# Mutations in a minibinder for a pili assembly chaperone domain

The target is the pili assembly chaperone N-terminal domain-containing protein from Spongiibacteraceae.

Target sequence: MKHILFIFLFIGLANSGQAQITVDRNIIDLSAGARRADINVSNTGKNTETVDISLFAIIDPGLDSEQRHSPENPRELGVLATPRQFTLAPGQSRKVRISFLKTATVKDGIYRMRVTPRSESSGNSKPAGTAVSIAIAYELLLILRPPKPDARLLAHRDQKSLTVNNPGNSNVMLFDGKQCNKLGEACQQLAGKRIYSGAGHVFALPYPDTPVRFMLDDGSNTRGVEY

Starting binder sequence: MSNVEKIAEMIWEKLKEKFPEKLAKKIYEALKKYLEENREEYEAPGSSIVIIIPKPANPDAPDDNDFDSVRLIVIDSKGKEIEVASKIPIN

Structure prediction before any mutation:
């Protein structure tokens, strides 16, 4: 529901671009034992689009050493999408099945899936002349949690900063952040953050002397936290 | 005009079609800088460039359906992805 705000209320007024392809969700968060998920890809534009699916494993997510890795062999990558290419006429939708070929045994398996429309890709030949292609793509987050997830934060509060670190093996999401002044007024929203295993984050706070509140999702439950 | 300048002009025309003018200008300036820094790759006639703009720009943000910035990726002539800009603010 929150992810469609730009489409229905703000997208026509302040959006970042006009996408012809949409996806029905952008995060897939699976517990251990789950091996498959589906997404629905829809063409909401006026032109027929060819859609390409690309998959990447994320090494050291959230750390300075973070890298993307995309071996051609799906068994080496650990994830597979079916289909990997398809065409959508205006108003058409297609289900894409994501299948995980590896289990996350020690810590989260983290992947990205890119859904890229290409109006010129069906022939897929190099143009004879100079060519420019610009595509707006969706990049989904895929999470496969380990069998024994330990998703928690250690927090340290200074006057105008909150430092969090995840010493566990599974990511934690902080969202709907808010801090008000001493009168409970002039409340400021704080951008959320997903904190991966071994990673940390520093929130700059608008007020030095009042609690900051977030919702925390550890993959199993969502709860309020206060710092 | 050079082939780099022809590519830049084509980029601008396509950006105007896809984005509001203010944002299109910000994206254009980042891509123009990339082209100048990589002039030799794009001077030959018949050169091409593929630009990918992922949404959301920051997939790690929990409000990732609230697009507040743009990330720019270029596919070079060798098929390598190059992140040209990690965060172009929308406003």
């Amino acid at each position: 529901m929150k992810h469609i705000l730009f489409i229905f209320l703000f997208i026509g007024l302040a959006n970042s671009g006009q996408a012809q392809i949409t996806v029905d969700r952008n995060i897939i968060d699976l517990s251990a034992g789950a091996r498959r998920a589906d997404i629905n890809v829809s063409n909401t534009g006026k032109n027929t689009e060819t859609v390409d699916i690309s998959l990447f494993a994320i090494i050291d997510p959230g750390l300075d050493s973070e890298q993307r890795h995309s071996p051609e062999n799906p068994r080496e990558l650990g994830v597979l999408a079916t289909p990997r290419q398809f065409t959508l006429a205006p108003g058409q939708s297609r289900k894409v099945r994501i299948s995980f070929l590896k289990t996350a045994t020690v810590k989260d398996g983290i992947y990205r899936m890119r859904v890229t429309p290409r109006s010129e890709s069906s022939g897929n030949s190099k143009p004879a002349g100079t060519a420019v292609s610009i595509a707006i793509a969706y990049e989904l987050l895929l999470i496969l949690r380990p069998p024994k997830p330990d998703a928690r934060l250690l927090a340290h509060r200074d006057q105008k900063s909150l430092t969090v670190n995840n010493p566990g093996n599974s990511n934690v999401m902080l969202f709907d952040g808010k801090q008000c002044n001493k009168l409970g007024e002039a409340c400021q929203q704080l951008a959320g953050k997903r904190i991966y295993s071994g990673a940390g984050h520093v929130f700059a706070l608008p007020y030095p002397d009042t609690p900051v509140r977030f919702m925390l999702d550890d993959g199993s439950n969502t709860r309020g936290v206060e710092y | 005009m050079s082939n780099v300048e022809k590519i830049a002009e084509m980029i601008w025309e396509k950006l105007k079609e896809k984005f509001p003018e203010k944002l299109a200008k910000k994206i254009y300036e980042a891509l123009k800088k990339y082209l100048e820094e990589n002039r030799e790759e794009y001077e030959a006639p018949g050169s091409s460039i593929v630009i990918i703009i992922p949404k959301p720009a920051n997939p790690d943000a929990p409000d990732d359906n609230d697009f507040d910035s743009v990330r720019l990726i270029v596919i070079d002539s060798k098929g390598k992805e190059i992140e040209v800009a990690s965060k172009i603010p929308i406003n």

All structures and binding outcomes here are computational predictions and have not been measured experimentally.

1. With N3Q/I52H/E81K, the binder is expected to bind far less tightly than the starting design. Gln3 keeps the hydrogen bond to target Thr130, and His52 rests on target Thr116. Lys81, however, gives up the glutamate's salt bridge to target Arg114, and as the binder shifts, its Asp60 loses target Arg112 and Arg194. These lost pairings may explain the decline.

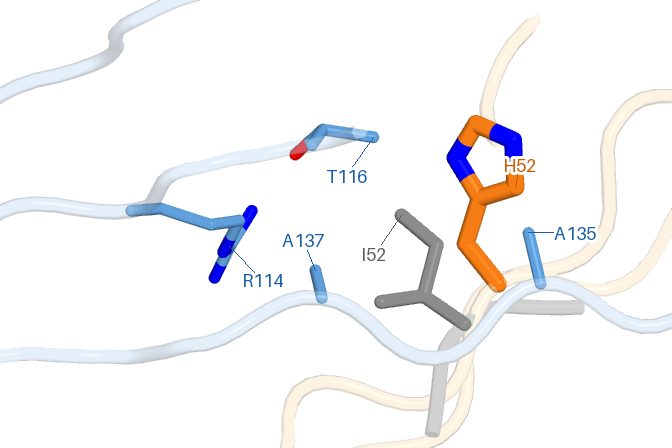
I52H near target Arg114, Thr116, Ala135 and Ala137, with the old side chain gray, the new one orange and target residues blue. Throughout, dashed lines are the polar contacts of just the one model drawn; a bond that most other predictions lack is treated as absent in the text.

2. For the I11M/F67L/E81L variant, predicted affinity falls sharply relative to the starting design. The binder adopts a different pose, with helix residue 11 moving from target Val132 to Ile134, while loop residue 67 still has no lasting contact. Leu81 cannot pair with target Arg114, a plausible part of the cost.

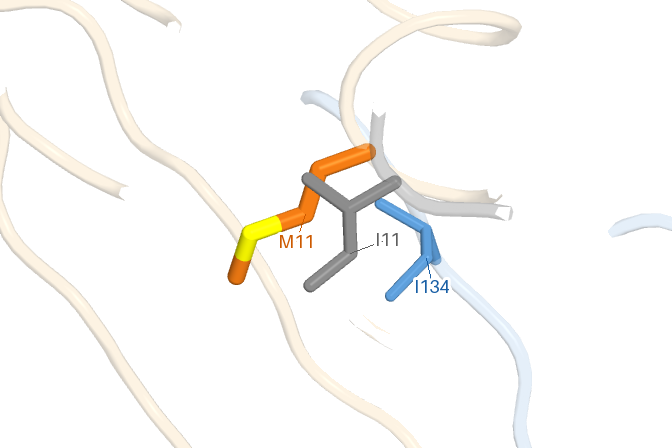
I11M beside target Ile134, with the old binder overlaid on the new pose.

3. The model estimates that P54I/K55A/A57E boosts binding, making this the best design so far. On the binder's first strand, Ile54 adds packing against target Arg114. Ala55 loses a backbone bond to target Glu139 and packs on Tyr138 instead of Ile136. Glu57 replaces binder Asp60 as the salt-bridge partner of target Arg112. Wider packing and a well-placed acid may both contribute.

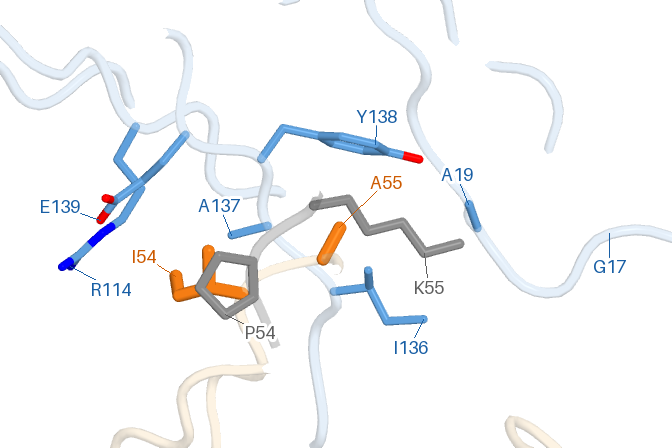
K55A and P54I near target Arg114, Ile136, Ala137, Tyr138 and Glu139.

4. With N3Q/M10E/N65K/F67P added, the binder is expected to bind more tightly, and these mutations are carried forward. Met10 only packs against target Thr130, Ala131 and Val132, whereas Glu10 also hydrogen-bonds to their backbone. Binder Lys14 gains backbone partners in target Gly129 and Val132. Gln3 loses its bond to target Thr130, and residues 65 and 67 make no stable contact. Polar side chains may suit this exposed backbone, though no mutation is tested alone.

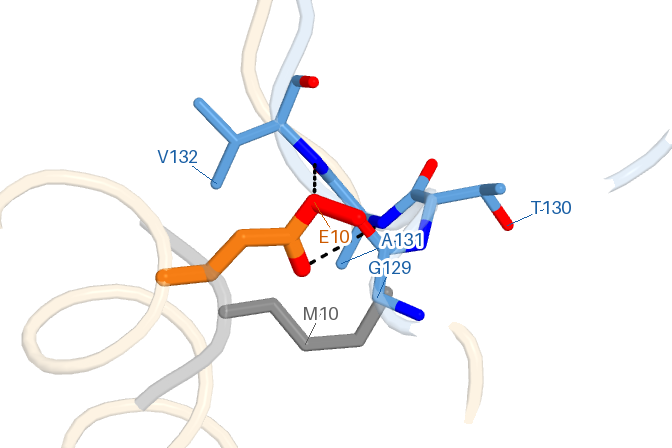
M10E against target Gly129, Thr130, Ala131 and Val132.

5. For the K16W/F19M/I54R variant, computed affinity drops far below that of the best design so far. Trp16 stays off the interface, and Met19 loses the phenylalanine's packing on target Ile136. Arg54 pairs with target Glu139 but lies close to target Arg68 and Arg112, so repulsion may outweigh the new salt bridge.

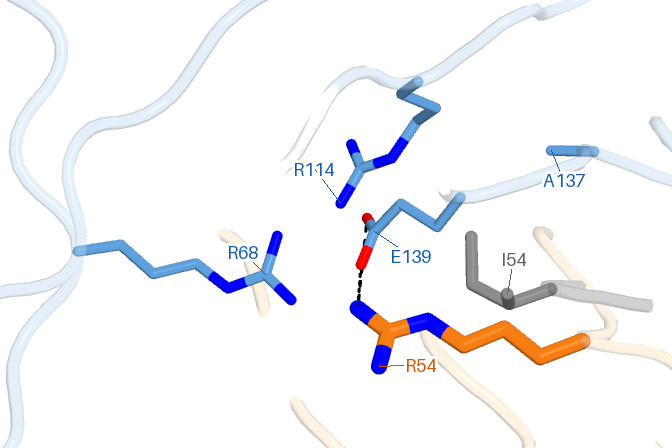
I54R among target Arg68, Arg114, Ala137 and Glu139.

6. The model estimates that E10I/K14I/E17I/D63W diminishes binding, so the variant is set aside. Ile10 and Ile14 pack on target Val132, but their side chains cannot hydrogen-bond to the target backbone. Ile17 finds no partner, and Trp63 loses the aspartate's bonds to the backbone of target Asn26 and Ile27. Hydrophobic bulk seems a poor substitute for these polar links.

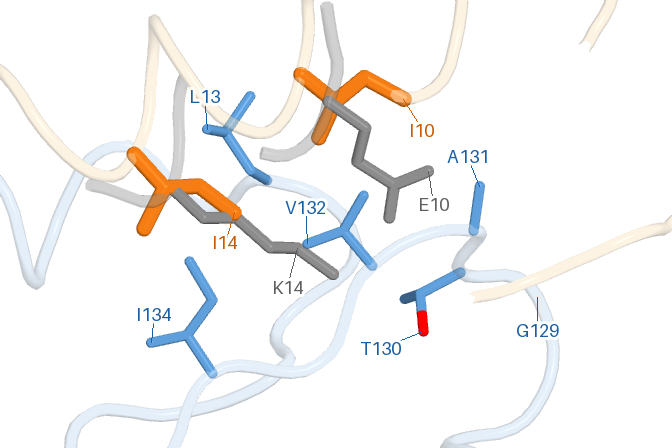
E10I and K14I along target Gly129 to Val132 and Ile134.

7. With F19L/I51E/E57Y, the binder is expected to bind much less tightly. Leu19 only grazes target Ile136, and Tyr57 forfeits the salt bridge to target Arg112. Residue 51 trades backbone pairing with target Ser133 and Ala135, and packing on Ile134, for a salt bridge to target Arg118. That gain apparently cannot offset the combined losses.

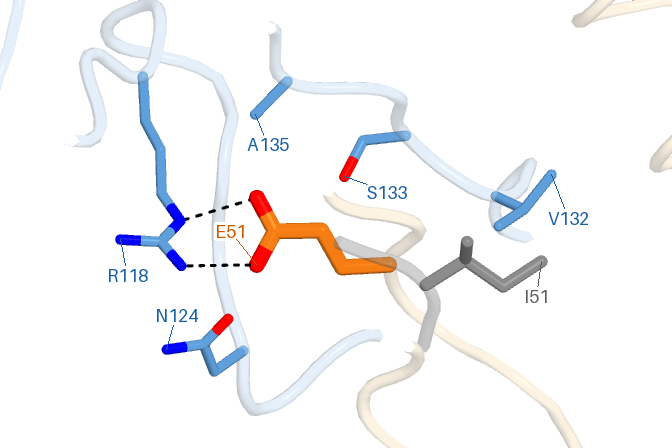
I51E near target Arg118, Ser133 and Ala135, with the old binder overlaid on the new pose.

8. For the F19W/D64P/K65I/E81D variant, predicted affinity falls steeply. Asp81 preserves the salt bridge to target Arg114, and loop residues 64 and 65 lack steady contacts before and after. Trp19 leaves target Ile136, suggesting that a larger ring fits poorly, though the proline could also reshape its own loop.

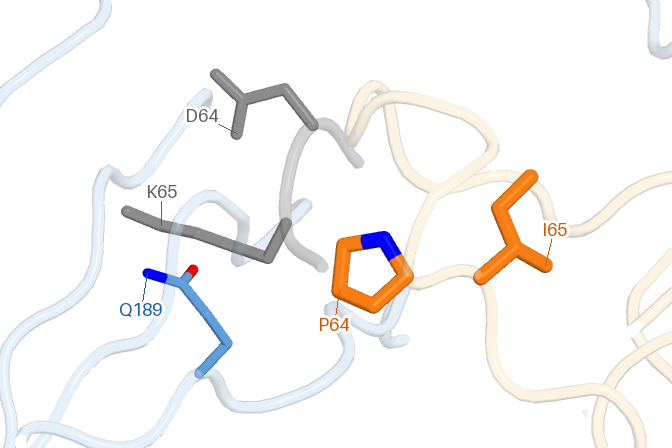
D64P and K65I with target Gln189, the old binder overlaid on the new pose.

9. The model estimates that K14R/F19Y/I90L greatly diminishes binding. Arg14 keeps the bond to the backbone of target Val132 but not Gly129, and Leu90 remains away from the target. Tyr19 only brushes target Ile136, which binder Lys18 also releases. Even an added hydroxyl may disturb this hydrophobic contact.

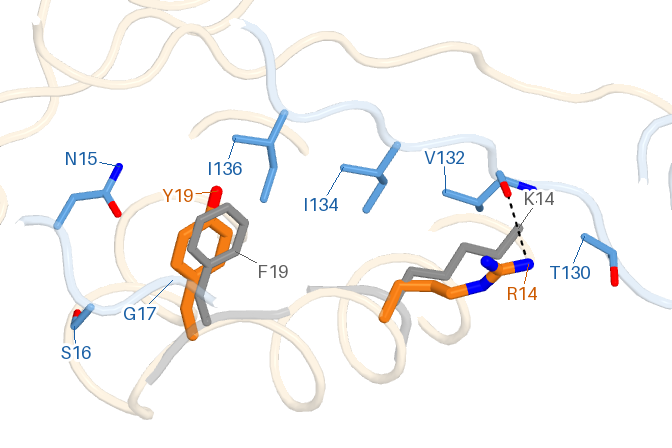
K14R and F19Y near target Asn15, Val132, Ile134 and Ile136.

10. With I51V/P56E/D63T, the binder is expected to bind less tightly. Val51 maintains backbone pairing but no longer reaches target Ile134. Residue 56 leaves target Phe6 and Phe10 to pair with Arg112, beside the like-charged target Glu139. Thr63 loses the bonds to target Asn26 and Ile27. Any of these changes could contribute.

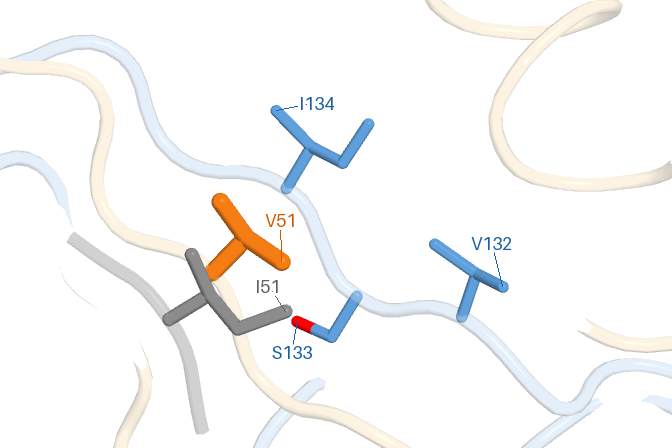
I51V beside target Val132, Ser133 and Ile134.

11. For the K16G/I49A/D64T variant, computed affinity is much lower. Ala49 retains its backbone bonds to target Ala131 and Ser133 but stops packing on Val132. Residues 16 and 64 have little or no contact either way, although glycine may destabilize the helix. Backbone pairing probably needs support from side-chain packing.

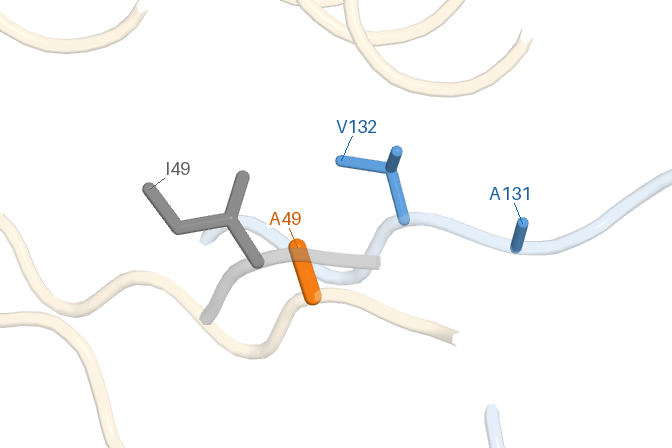
I49A beside target Ala131 and Val132.

12. The model estimates that K18V/P56I/D63M weakens binding substantially. The long Lys18 side chain lies across target Ile134 and Ile136, coverage that valine seems too short to supply. Ile56 loses the packing on target Phe6 and Phe10. Met63 still touches target Ile27, but without the aspartate's hydrogen bonds.

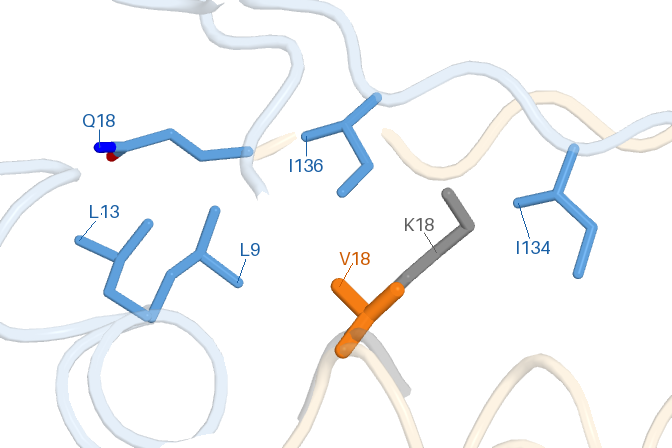
K18V near target Leu9, Ile134 and Ile136.

13. With I49V/I53V/D66E/E81R, the binder is expected to bind far less tightly. Both valines keep their backbone pairing, and Val49 still packs on target Val132, but Val53 falls short of target Ile134. Glu66 has no stable partner, and Arg81 abolishes the salt bridge to target Arg114. Thinner packing and the charge reversal are the likeliest causes.

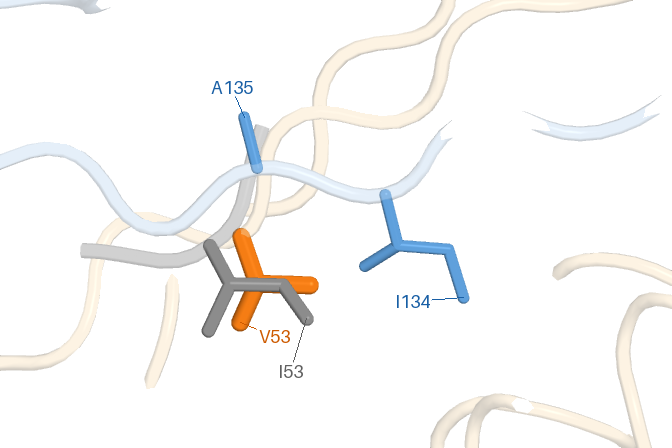
I53V beside target Ile134 and Ala135.

14. For the I51N/P56Y/K78D variant, predicted affinity rises, giving a new best design so far. The binder's first strand slips by one residue, so Val50, Ile52, Ile54 and Tyr56 now pair with the target backbone. Asn51 only skims target Ser133, while binder Ile52 takes over the packing on Ile134. Tyr56 exchanges the proline's contacts with target Phe6 and Phe10 for packing on Ile136 and Tyr138 and backbone bonds to Ala137 and Glu139. Asp78 makes no lasting contact. Unlike proline, tyrosine has a backbone NH to donate, which may favor the new alignment, even though binder Glu10 loses some bonds.

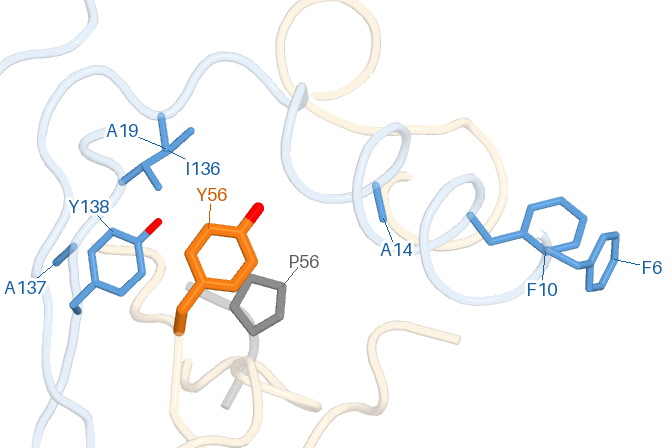
P56Y with target Phe6, Phe10, Ile136, Ala137 and Tyr138.

15. The model estimates that V50P/A55K/Y56P sharply reduces binding relative to this new design. Pro50 loses the backbone bonds to target Ala131 and Ser133, and Pro56 those to target Ala137 and Glu139, as would be expected without an NH. Lys55 pairs with target Glu139 but approaches target Arg68 and Arg114, probably adding repulsion.

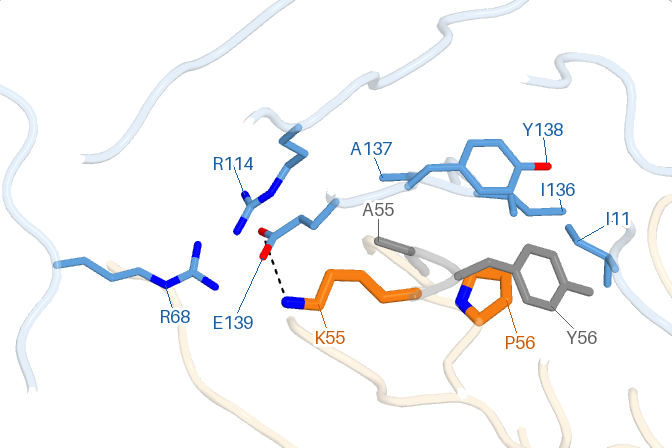
Y56P and A55K near target Arg68, Arg114 and Ile136 to Glu139.

16. With E10M/I54E/Y56I/E81K, the binder is expected to bind much less tightly. Met10 loses the hydrogen bond to target Val132. Glu54 abandons backbone pairing and target Ile134 for a salt bridge to target Arg114, close to the acidic Glu139. Ile56 loses the tyrosine's contacts, and Lys81 now faces target Arg114 with a like charge. The unpairing of the strand probably matters considerably.

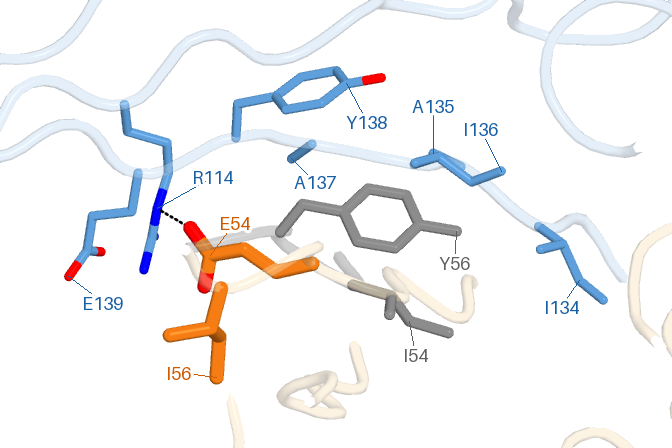
I54E and Y56I near target Arg114 and Ile134 to Glu139.

The best design overall is variant 14, which combines P54I/K55A/A57E, N3Q/M10E/N65K/F67P and I51N/P56Y/K78D and is predicted to bind far better than the starting design.

Final binder sequence: MSQVEKIAEEIWEKLKEKFPEKLAKKIYEALKKYLEENREEYEAPGSSIVNIIIAYENPDAPDDKDPDSVRLIVIDSDGKEIEVASKIPIN

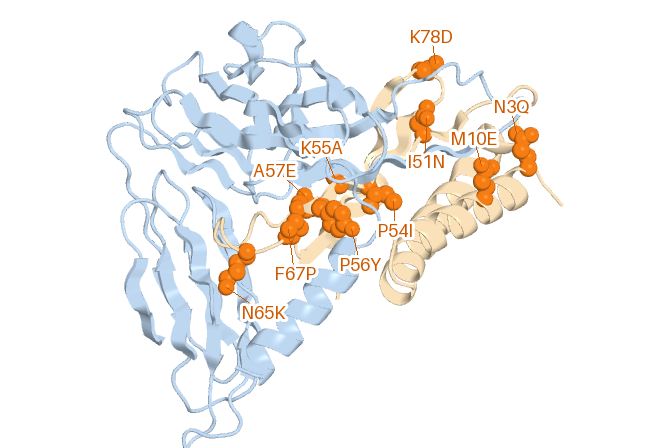
The final complex, with the target pale blue, the binder pale orange and side chains that differ from the start as orange spheres.

The predictions favor a binder strand that pairs along the target backbone from Ala131 to Glu139, here through binder residues 50, 52, 54 and 56. They also favor covering target Val132, Ile134 and Ile136, using binder Ile11, Leu15, Ile52 and Ile54, the long chain of Lys18, and the rings of Phe19 and Tyr56. Every variant that replaces Phe19 is predicted to be much weaker, though always alongside other mutations.

Around this core, the models prefer polar side chains at binder positions 10, 14 and 63 to bond with exposed target backbone, and glutamates at 57 and 81 to meet target Arg112 and Arg114. They disfavor proline at the pairing positions, shortened side chains over the hydrophobic ridge, and new positive charges near the target's arginines, even where a salt bridge to target Glu139 is available.